Side-chain substitutions in a minibinder against Pseudomonas fructose-bisphosphate aldolase

The starting design was a 63-residue minibinder that laid two helices along a helical surface of its target, fructose-bisphosphate aldolase from Pseudomonas. All structures and changes in binding described here were computed, and none was measured.

Target sequence (possibly one domain of the protein): MNTQNRYIPLSTNFTTIPVLVIDTNASLDDLQTSAYQRLQAASDLLETMTCVSLVTTCDKDFTHVTNAAYLLVREGCDLLQLVQQRTMALSRQVAQ

Starting binder: NERLREMIQKIMKVIRKAISEINKILDKLEKAGESEDIEEMKAALEDAKASLQKILAELEAAA

Predicted starting complex, target first:
């Protein structure tokens, strides 16, 4: 019966002490919205990069886009996993 | 409420599938970041984009 930690670290910190956290007091709707926003931003970024001419872009432009998309998708996934955990808890309450 | 139970189960299925597909997208992006071939990188990014668009459509339909 331990109290749930209010702040859960994002998997994208890559630091000794995590700086970026998810506030677990956020509503389920806000968690879902935040996840959607990150995934949509990644989708839009990838669409833009895949539509431009490769002749005028350099290798590091693709690396920069890939790294940015990775962070956005990773953070979206962290948020969806928390949404999944909260939805599973709700499912148990409804079953009782 | 049986309707509420069914809605929760449907949402759980969509989210579980989305997380699984997202992990595959993360693998594609990681490999694209390691690639030294621009055409290989572009193909990987296009594949990741298509997968992500499908996931977003499925998440929106479930909401």
């Amino acid at each position: 019966m331990n109290t749930q930690n209010r702040y859960i670290p994002l998997s994208t910190n890559f630091t000794t002490i995590p700086v970026l956290v998810i506030d677990t007091n956020a509503s389920l709707d806000d968690l879902q919205t935040s996840a959607y926003q990150r995934l949509q931003a990644a989708s839009d970024l990838l669409e833009t990069m895949t539509c431009v001419s490769l002749v005028t872009t350099c290798d590091k432009d693709f690396t920069h886009v890939t790294n940015a998309a990775y962070l956005l998708v990773r953070e979206g996934c962290d948020l969806l996993q928390l949404v999944q955990q909260r939805t599973m808890a709700l499912s148990r309450q409804v079953a009782q | 409420n049986e309707r509420l139970r069914e809605m929760i189960q449907k949402i759980m299925k969509v989210i579980r599938k989305a997380i699984s597909e997202i992990n595959k997208i993360l693998d594609k992006l990681e490999k694209a970041g390691e690639s030294e071939d621009i055409e290989e990188m572009k193909a990987a990014l296009e594949d990741a984009k298509a997968s992500l668009q499908k996931i977003l459509a499925e998440l929106e339909a479930a909401a």

On binder helix 1, L4, R5, I8 and M12 covered the target from T87 to V94, and Q9 hydrogen-bonded to target S91. Binder I15, I19, I22, L26 and L29 continued this hydrophobic stripe from target Q84 back to T66. On helix 2, I38, M41 and L45 gathered around target F62, while binder E46, K49, L52 and L56 followed the target from T50 to Y36. Binder E60 ended the row with a hydrogen bond to target Y36.

1. The A18S+K42Q mutant looked like a worse binder than the starting design in the prediction. Binder position 18, on helix 1, only grazed target L80 as either alanine or serine. On helix 2, K42 had brushed target T50 and F62, and the glutamine settled more closely against F62. Those contacts did not explain the loss, though serine's lower helix propensity may have contributed. The starting design remained the current lead.

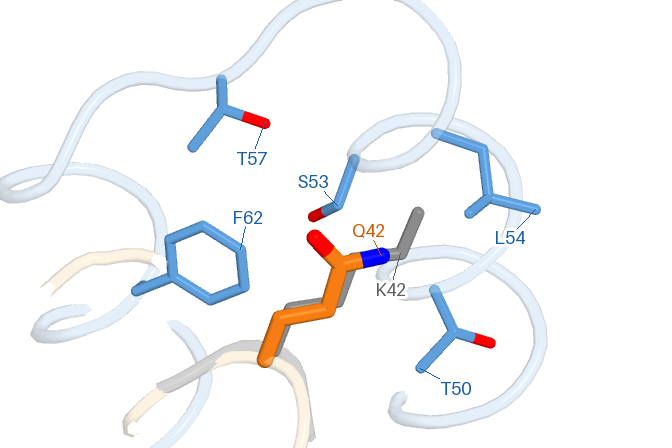
Binder K42Q near target T50, L54 and F62, with the old side chain in gray, the new one in orange and target residues in blue. Throughout, dashed lines are the polar contacts of just the one model drawn; the discussion ignores those that don't recur across predictions.

2. On a quick pass, G33K+E60K seemed to help predicted binding. At the end of binder helix 1, glycine had hardly reached target T66, whereas lysine had a side chain to rest against it. On helix 2, the charge reversal moved the hydrogen bond of position 60 from target Y36 to Q40. Binder E30 also gained packing and a hydrogen bond with target Y70, and binder L59 met target Y36, although binder L29 lost target V73. Either lysine could have driven the gain, and both went into the current lead.

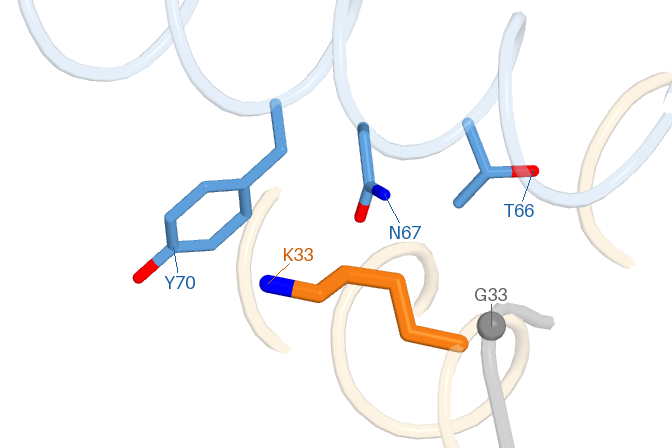
Binder G33K with target T66, N67 and Y70.

3. Introduced into the current lead, M41L+L52I+K60T produced a loss in predicted binding. All three sat on binder helix 2. L41 kept the methionine's contact with target F62, but I52 held only target L39 and S43, losing A42. T60 gave up the hydrogen bond to target Q40, and binder L59 came off target Y36. The shorter reach of the beta-branched residues was a plausible cause, and the mutant was dropped.

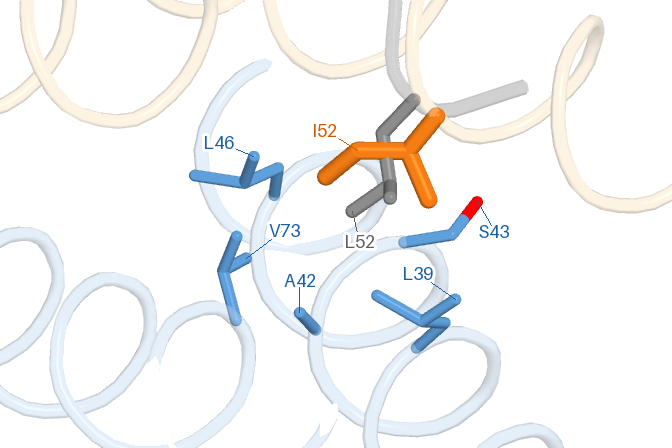
Binder L52I with target L39, A42, S43, L46 and V73.

4. With E46D applied, binding to the target was predicted to be roughly maintained. The glutamate on binder helix 2 had leaned on target T50, and the aspartate hydrogen-bonded to it instead. With the charge preserved, trading a little packing for a polar contact apparently came out even. The current lead kept E46.

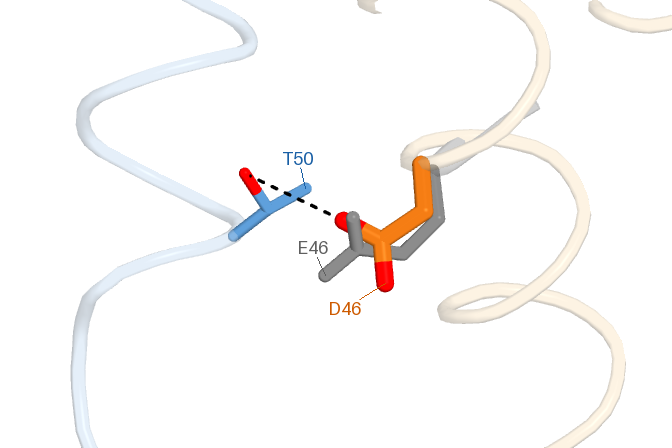
Binder E46D beside target T50.

5. The L29H+L59I mutant was modelled as a far worse binder than the current lead. L29, on binder helix 1, had lain across target T66, A69 and Y70, and histidine retained only Y70. On helix 2, I59 kept target Y36 but lost L80. Binder L26 and E30 also let go of target Y70, and new contacts, including a salt bridge from binder E30 to target R74, did not compensate. A polar ring probably fitted poorly where L29 had been, though I59 may have shared the blame. Neither was kept.

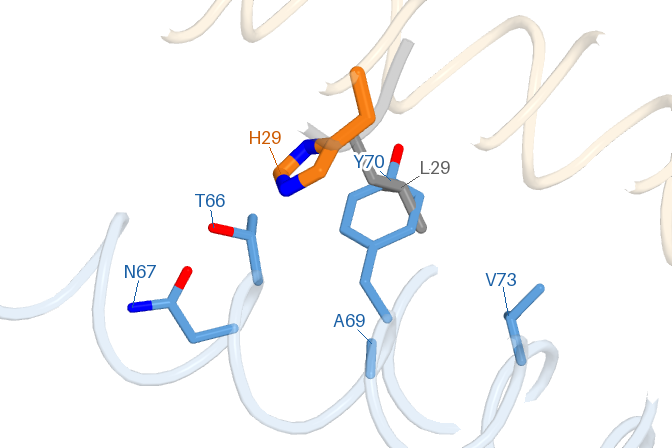
Binder L29H with target T66, A69, Y70 and V73.

6. I19Y+L29V seemed to hurt predicted binding badly. In the current lead, these helix 1 residues had covered separate patches, I19 on target L80, Q81 and Q84, and L29 on target T66, A69 and Y70. The mutant could not be placed reliably on the target, so there were no new contacts to read. Tyrosine may have been too bulky, valine too short, or both, and the current lead stood.

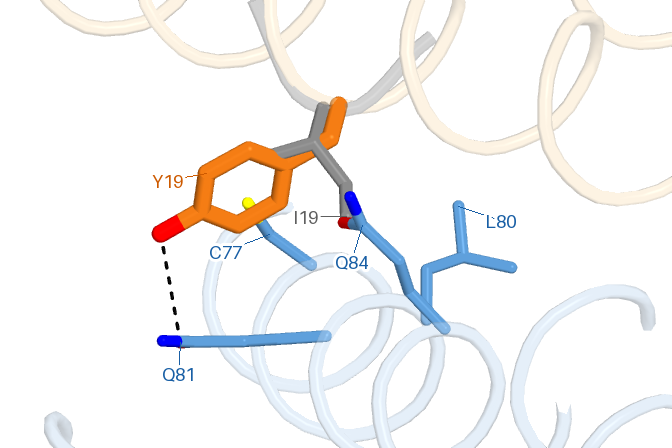
Binder I19Y with target C77, L80, Q81 and Q84.

7. Putting A48F+L59Y into the current lead lowered computed binding. On binder helix 2, A48 had only skimmed target L46, whereas phenylalanine pressed against L46, A69 and V73. Y59 stayed on target Y36 and exchanged packing on L80 for a hydrogen bond to Q32. Binder E30 and K33 gained polar contacts with target R74 and N67, respectively, but binder L29 lost target A69. The added contacts did not account for a decline, unless the larger rings disturbed the existing fit. The pair was discarded.

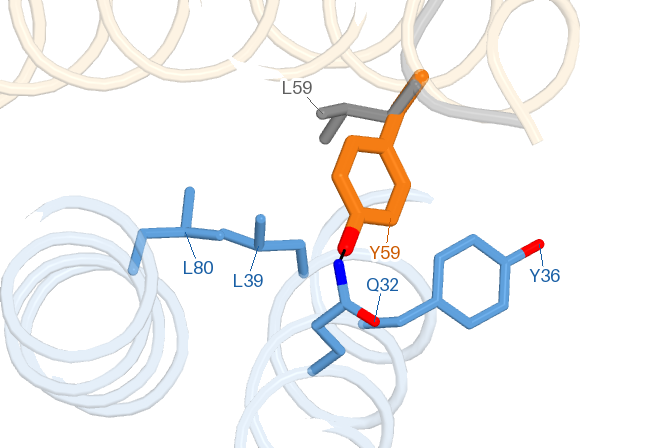
Binder L59Y with target Q32, Y36, L39 and L80.

8. With I19T+K49W+L56F applied, binding was expected to be greatly reduced. Binder I19 had occupied the patch around target L80, while on helix 2, K49 had lain along target L46 and E47, and L56 against target L39 and Q40. No trustworthy arrangement of the complex emerged. Removing hydrophobic surface from one helix while adding aromatic bulk to the other could have spoiled the fit, but the effects were inseparable. None was carried forward.

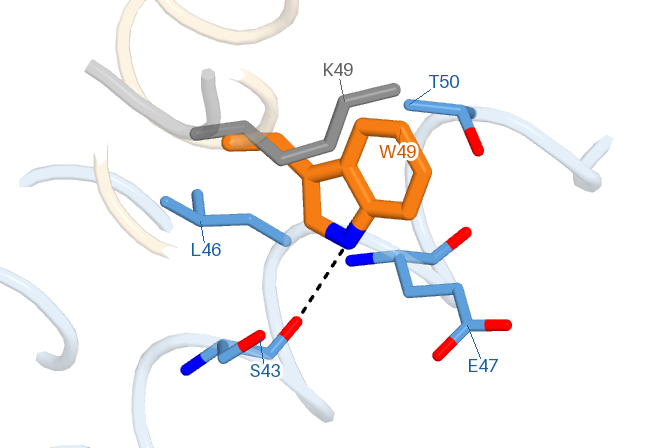
Binder K49W with target S43, L46, E47 and T50.

9. The R5A+I38D mutant looked like neither a better nor a worse binder than the current lead in the model. Alanine, early in binder helix 1, gave up most of the arginine's contact with target V94. On helix 2, I38 had rested on target D59 and F62, and aspartate put a negative charge near D59. Both changes looked unfavorable, so perhaps these positions were peripheral and solvated enough to tolerate them. The current lead was unchanged.

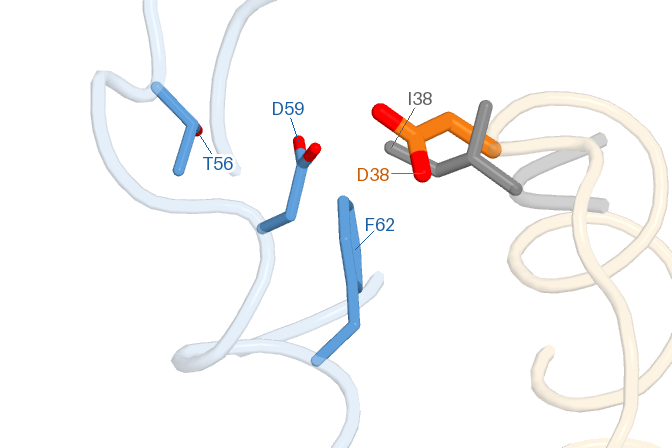
Binder I38D with target T56, D59 and F62.

10. A quick look at I19D+E46N showed a large drop in predicted binding. N46, on binder helix 2, touched target T50 as the glutamate had. D19 replaced the isoleucine's packing on target L80, Q81 and Q84 with a hydrogen bond to Q81. Binder K33 gained a hydrogen bond to target N67, but binder Q9 lost its bond to target S91, and binder L59 left target Y36. Lost hydrophobic packing at position 19 was the likelier cause, consistent with the tyrosine and threonine mutants, although it was never changed alone. The mutant was set aside.

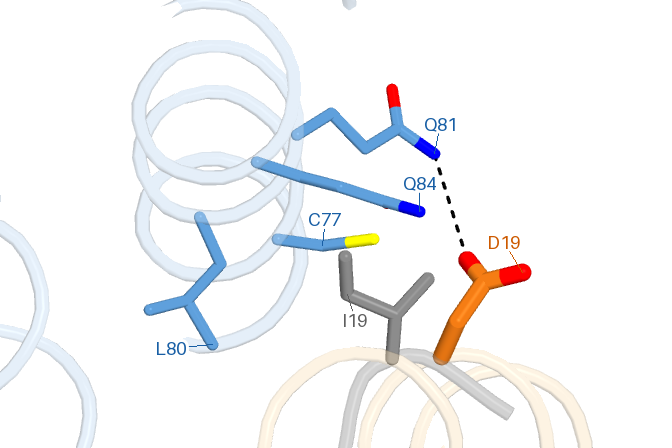
Binder I19D with target C77, L80, Q81 and Q84.

11. Introduced on its own, L45H produced a gain in predicted binding. The leucine on binder helix 2 had contacted target L46, F62 and T66. Histidine kept L46 and F62, reached V65 and hydrogen-bonded to T66. Nearby, binder K33 traded packing on target T66 for a hydrogen bond to N67, and binder E30 lost its hold on target Y70. The imidazole probably suited this site because it could lie against nonpolar side chains while pairing with the threonine hydroxyl. This mutant became the current lead.

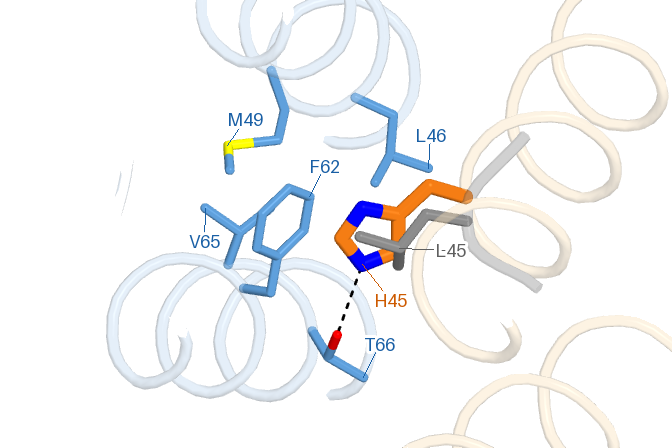
Binder L45H with target L46, F62, V65 and T66.

12. With N1S+H45L+K60E applied, modelled binding was reduced. S1, at the binder's N terminus, lost a faint contact with target V94. The other two substitutions restored starting residues: L45 gave up target V65 and the hydrogen bond to T66, and E60 lost the bond to target Q40. Binder E30 and K33 regained their earlier contacts, but binder L52 and L59 slipped off target V73 and Y36, respectively. The result agreed with the benefit of H45 without isolating the role of K60, and both stayed.

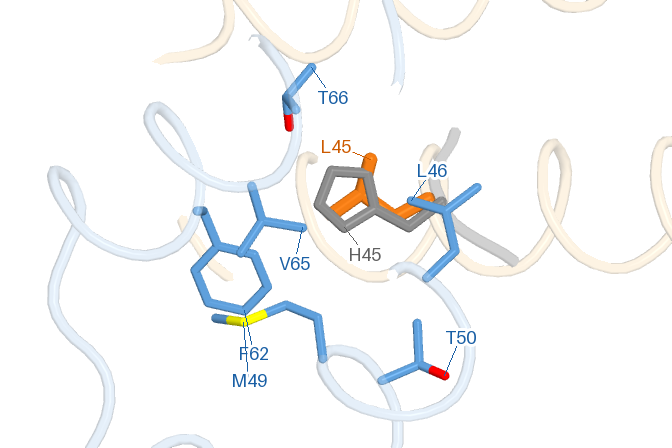
Binder H45L with target L46, F62, V65 and T66.

13. The A18S+L59Q mutant came out as a worse predicted binder than the current lead. Binder S18 again made only glancing contact with target L80. Near the end of helix 2, Q59 sat against target L80 instead of Y36, and its neighbor K60 lost the hydrogen bond to target Q40. Leucine may have seated this end better against the aromatic ring, though A18S had now appeared in two weaker mutants and could also have contributed. Neither was retained.

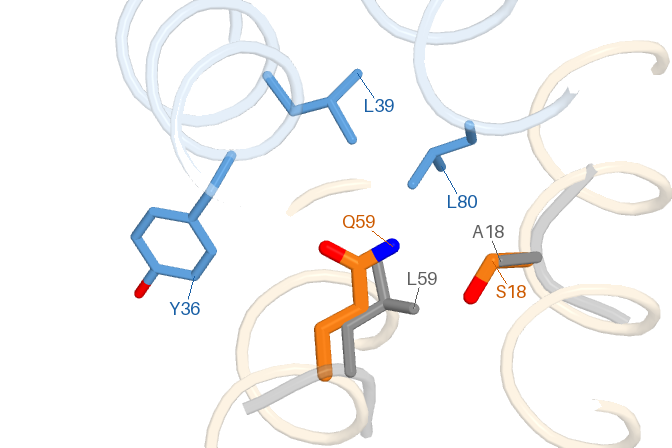
Binder L59Q and A18S with target Y36, L39 and L80.

14. N1D+L26F seemed to hurt computed binding severely. Binder N1 had scarcely met target V94, whereas L26 on helix 1 had nestled among target Y70, V73 and R74. The mutant's placement was too uncertain to assign contacts. A rigid phenyl ring overfilling that site seemed a likelier explanation than the terminal aspartate. The current lead stayed as it was.

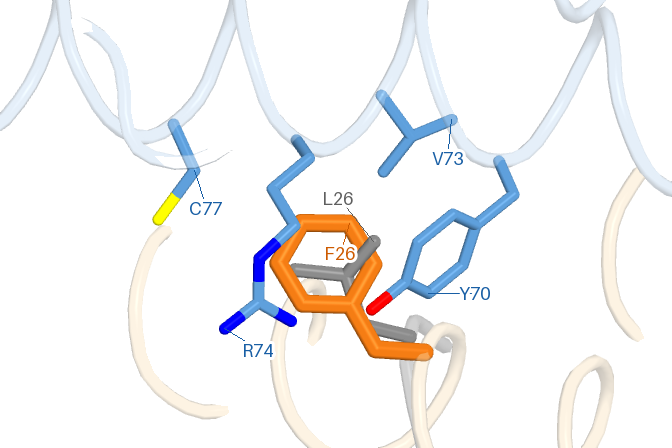
Binder L26F with target Y70, V73, R74 and C77.

15. Added to the current lead, L26I+M41I+A63N produced a predicted gain in binding. Binder I26 kept target Y70, V73 and R74 and also reached C77. I41 sat on target F62 as methionine had, and the C-terminal N63 lightly touched target Q32 and Y36, where alanine had made no lasting contact. Binder E30 and K33 both closed onto target Y70, with the lysine also regaining target T66. Different branching at the same size may have improved the fit at position 26, but no substitution was tested separately. All three entered the current lead.

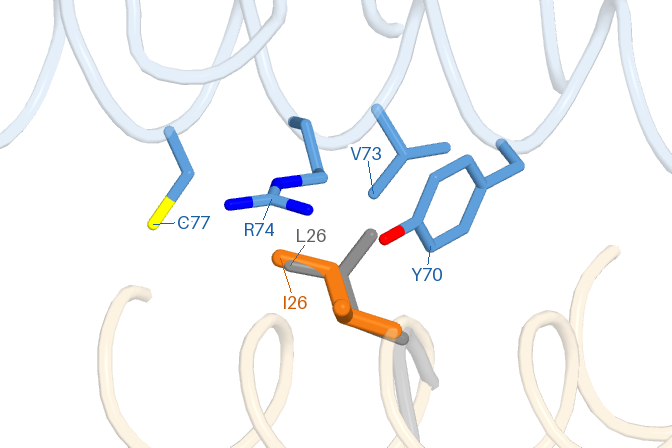
Binder L26I with target Y70, V73, R74 and C77.

16. With I8V+K49E applied, predicted binding stayed about level. On binder helix 1, the smaller valine kept target S91 but lost L90 and V94. On helix 2, E49 still lay along target L46 and E47, now with like charges close together, and binder Q53 lost a hydrogen bond to target E47. The contacts did not explain why this cost so little. The current lead kept I8 and K49.

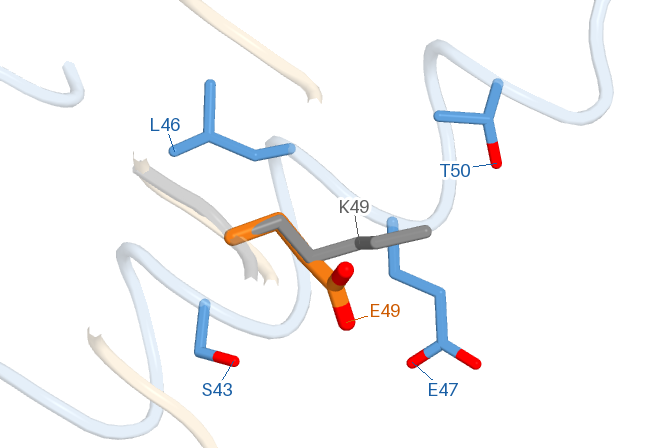
Binder K49E with target S43, L46, E47 and T50.

The best design overall was mutant 15, which carried L26I+G33K+M41I+L45H+E60K+A63N relative to the start. It was predicted to bind far better than the starting design, and its interface was modelled with confidence.

Final binder: NERLREMIQKIMKVIRKAISEINKIIDKLEKAKESEDIEEIKAAHEDAKASLQKILAELKAAN

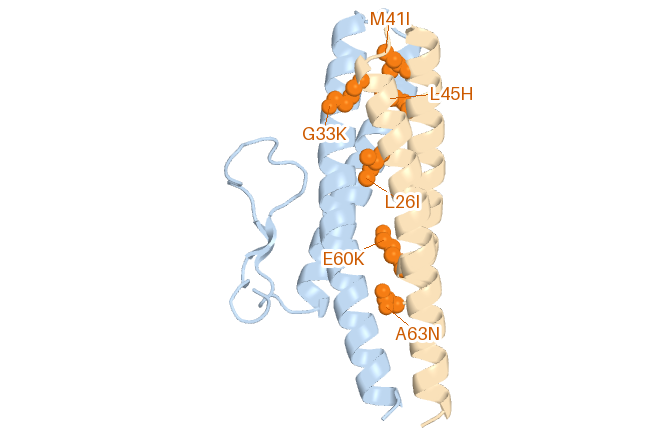
The final complex, with the target in pale blue, the binder in pale orange and the side chains that differ from the start as orange spheres.

For this target, the predictions favored a stripe of medium-sized aliphatic side chains. On binder helix 1, that meant I19 against target L80, Q81 and Q84, I26 between target Y70 and C77, and L29 on target A69 and Y70. On helix 2, it meant leucines at 52, 56 and 59 along the target's Y36 to S43 stretch. The best-supported single preference was histidine at binder position 45, packing near target F62 while hydrogen-bonding to T66. Binder lysines at 33 and 60, which reached target N67 and Q40, were favored as a pair.

Binder positions 5, 8, 38, 46 and 49 tolerated at least some change. The predictions disfavored mutants that put aromatic bulk at binder positions 19, 26, 48, 56 or 59, or polar or shorter residues at 19 and 29, although all of these came with other substitutions. They tended to favor new polar contacts only where the hydrophobic packing around them was largely preserved.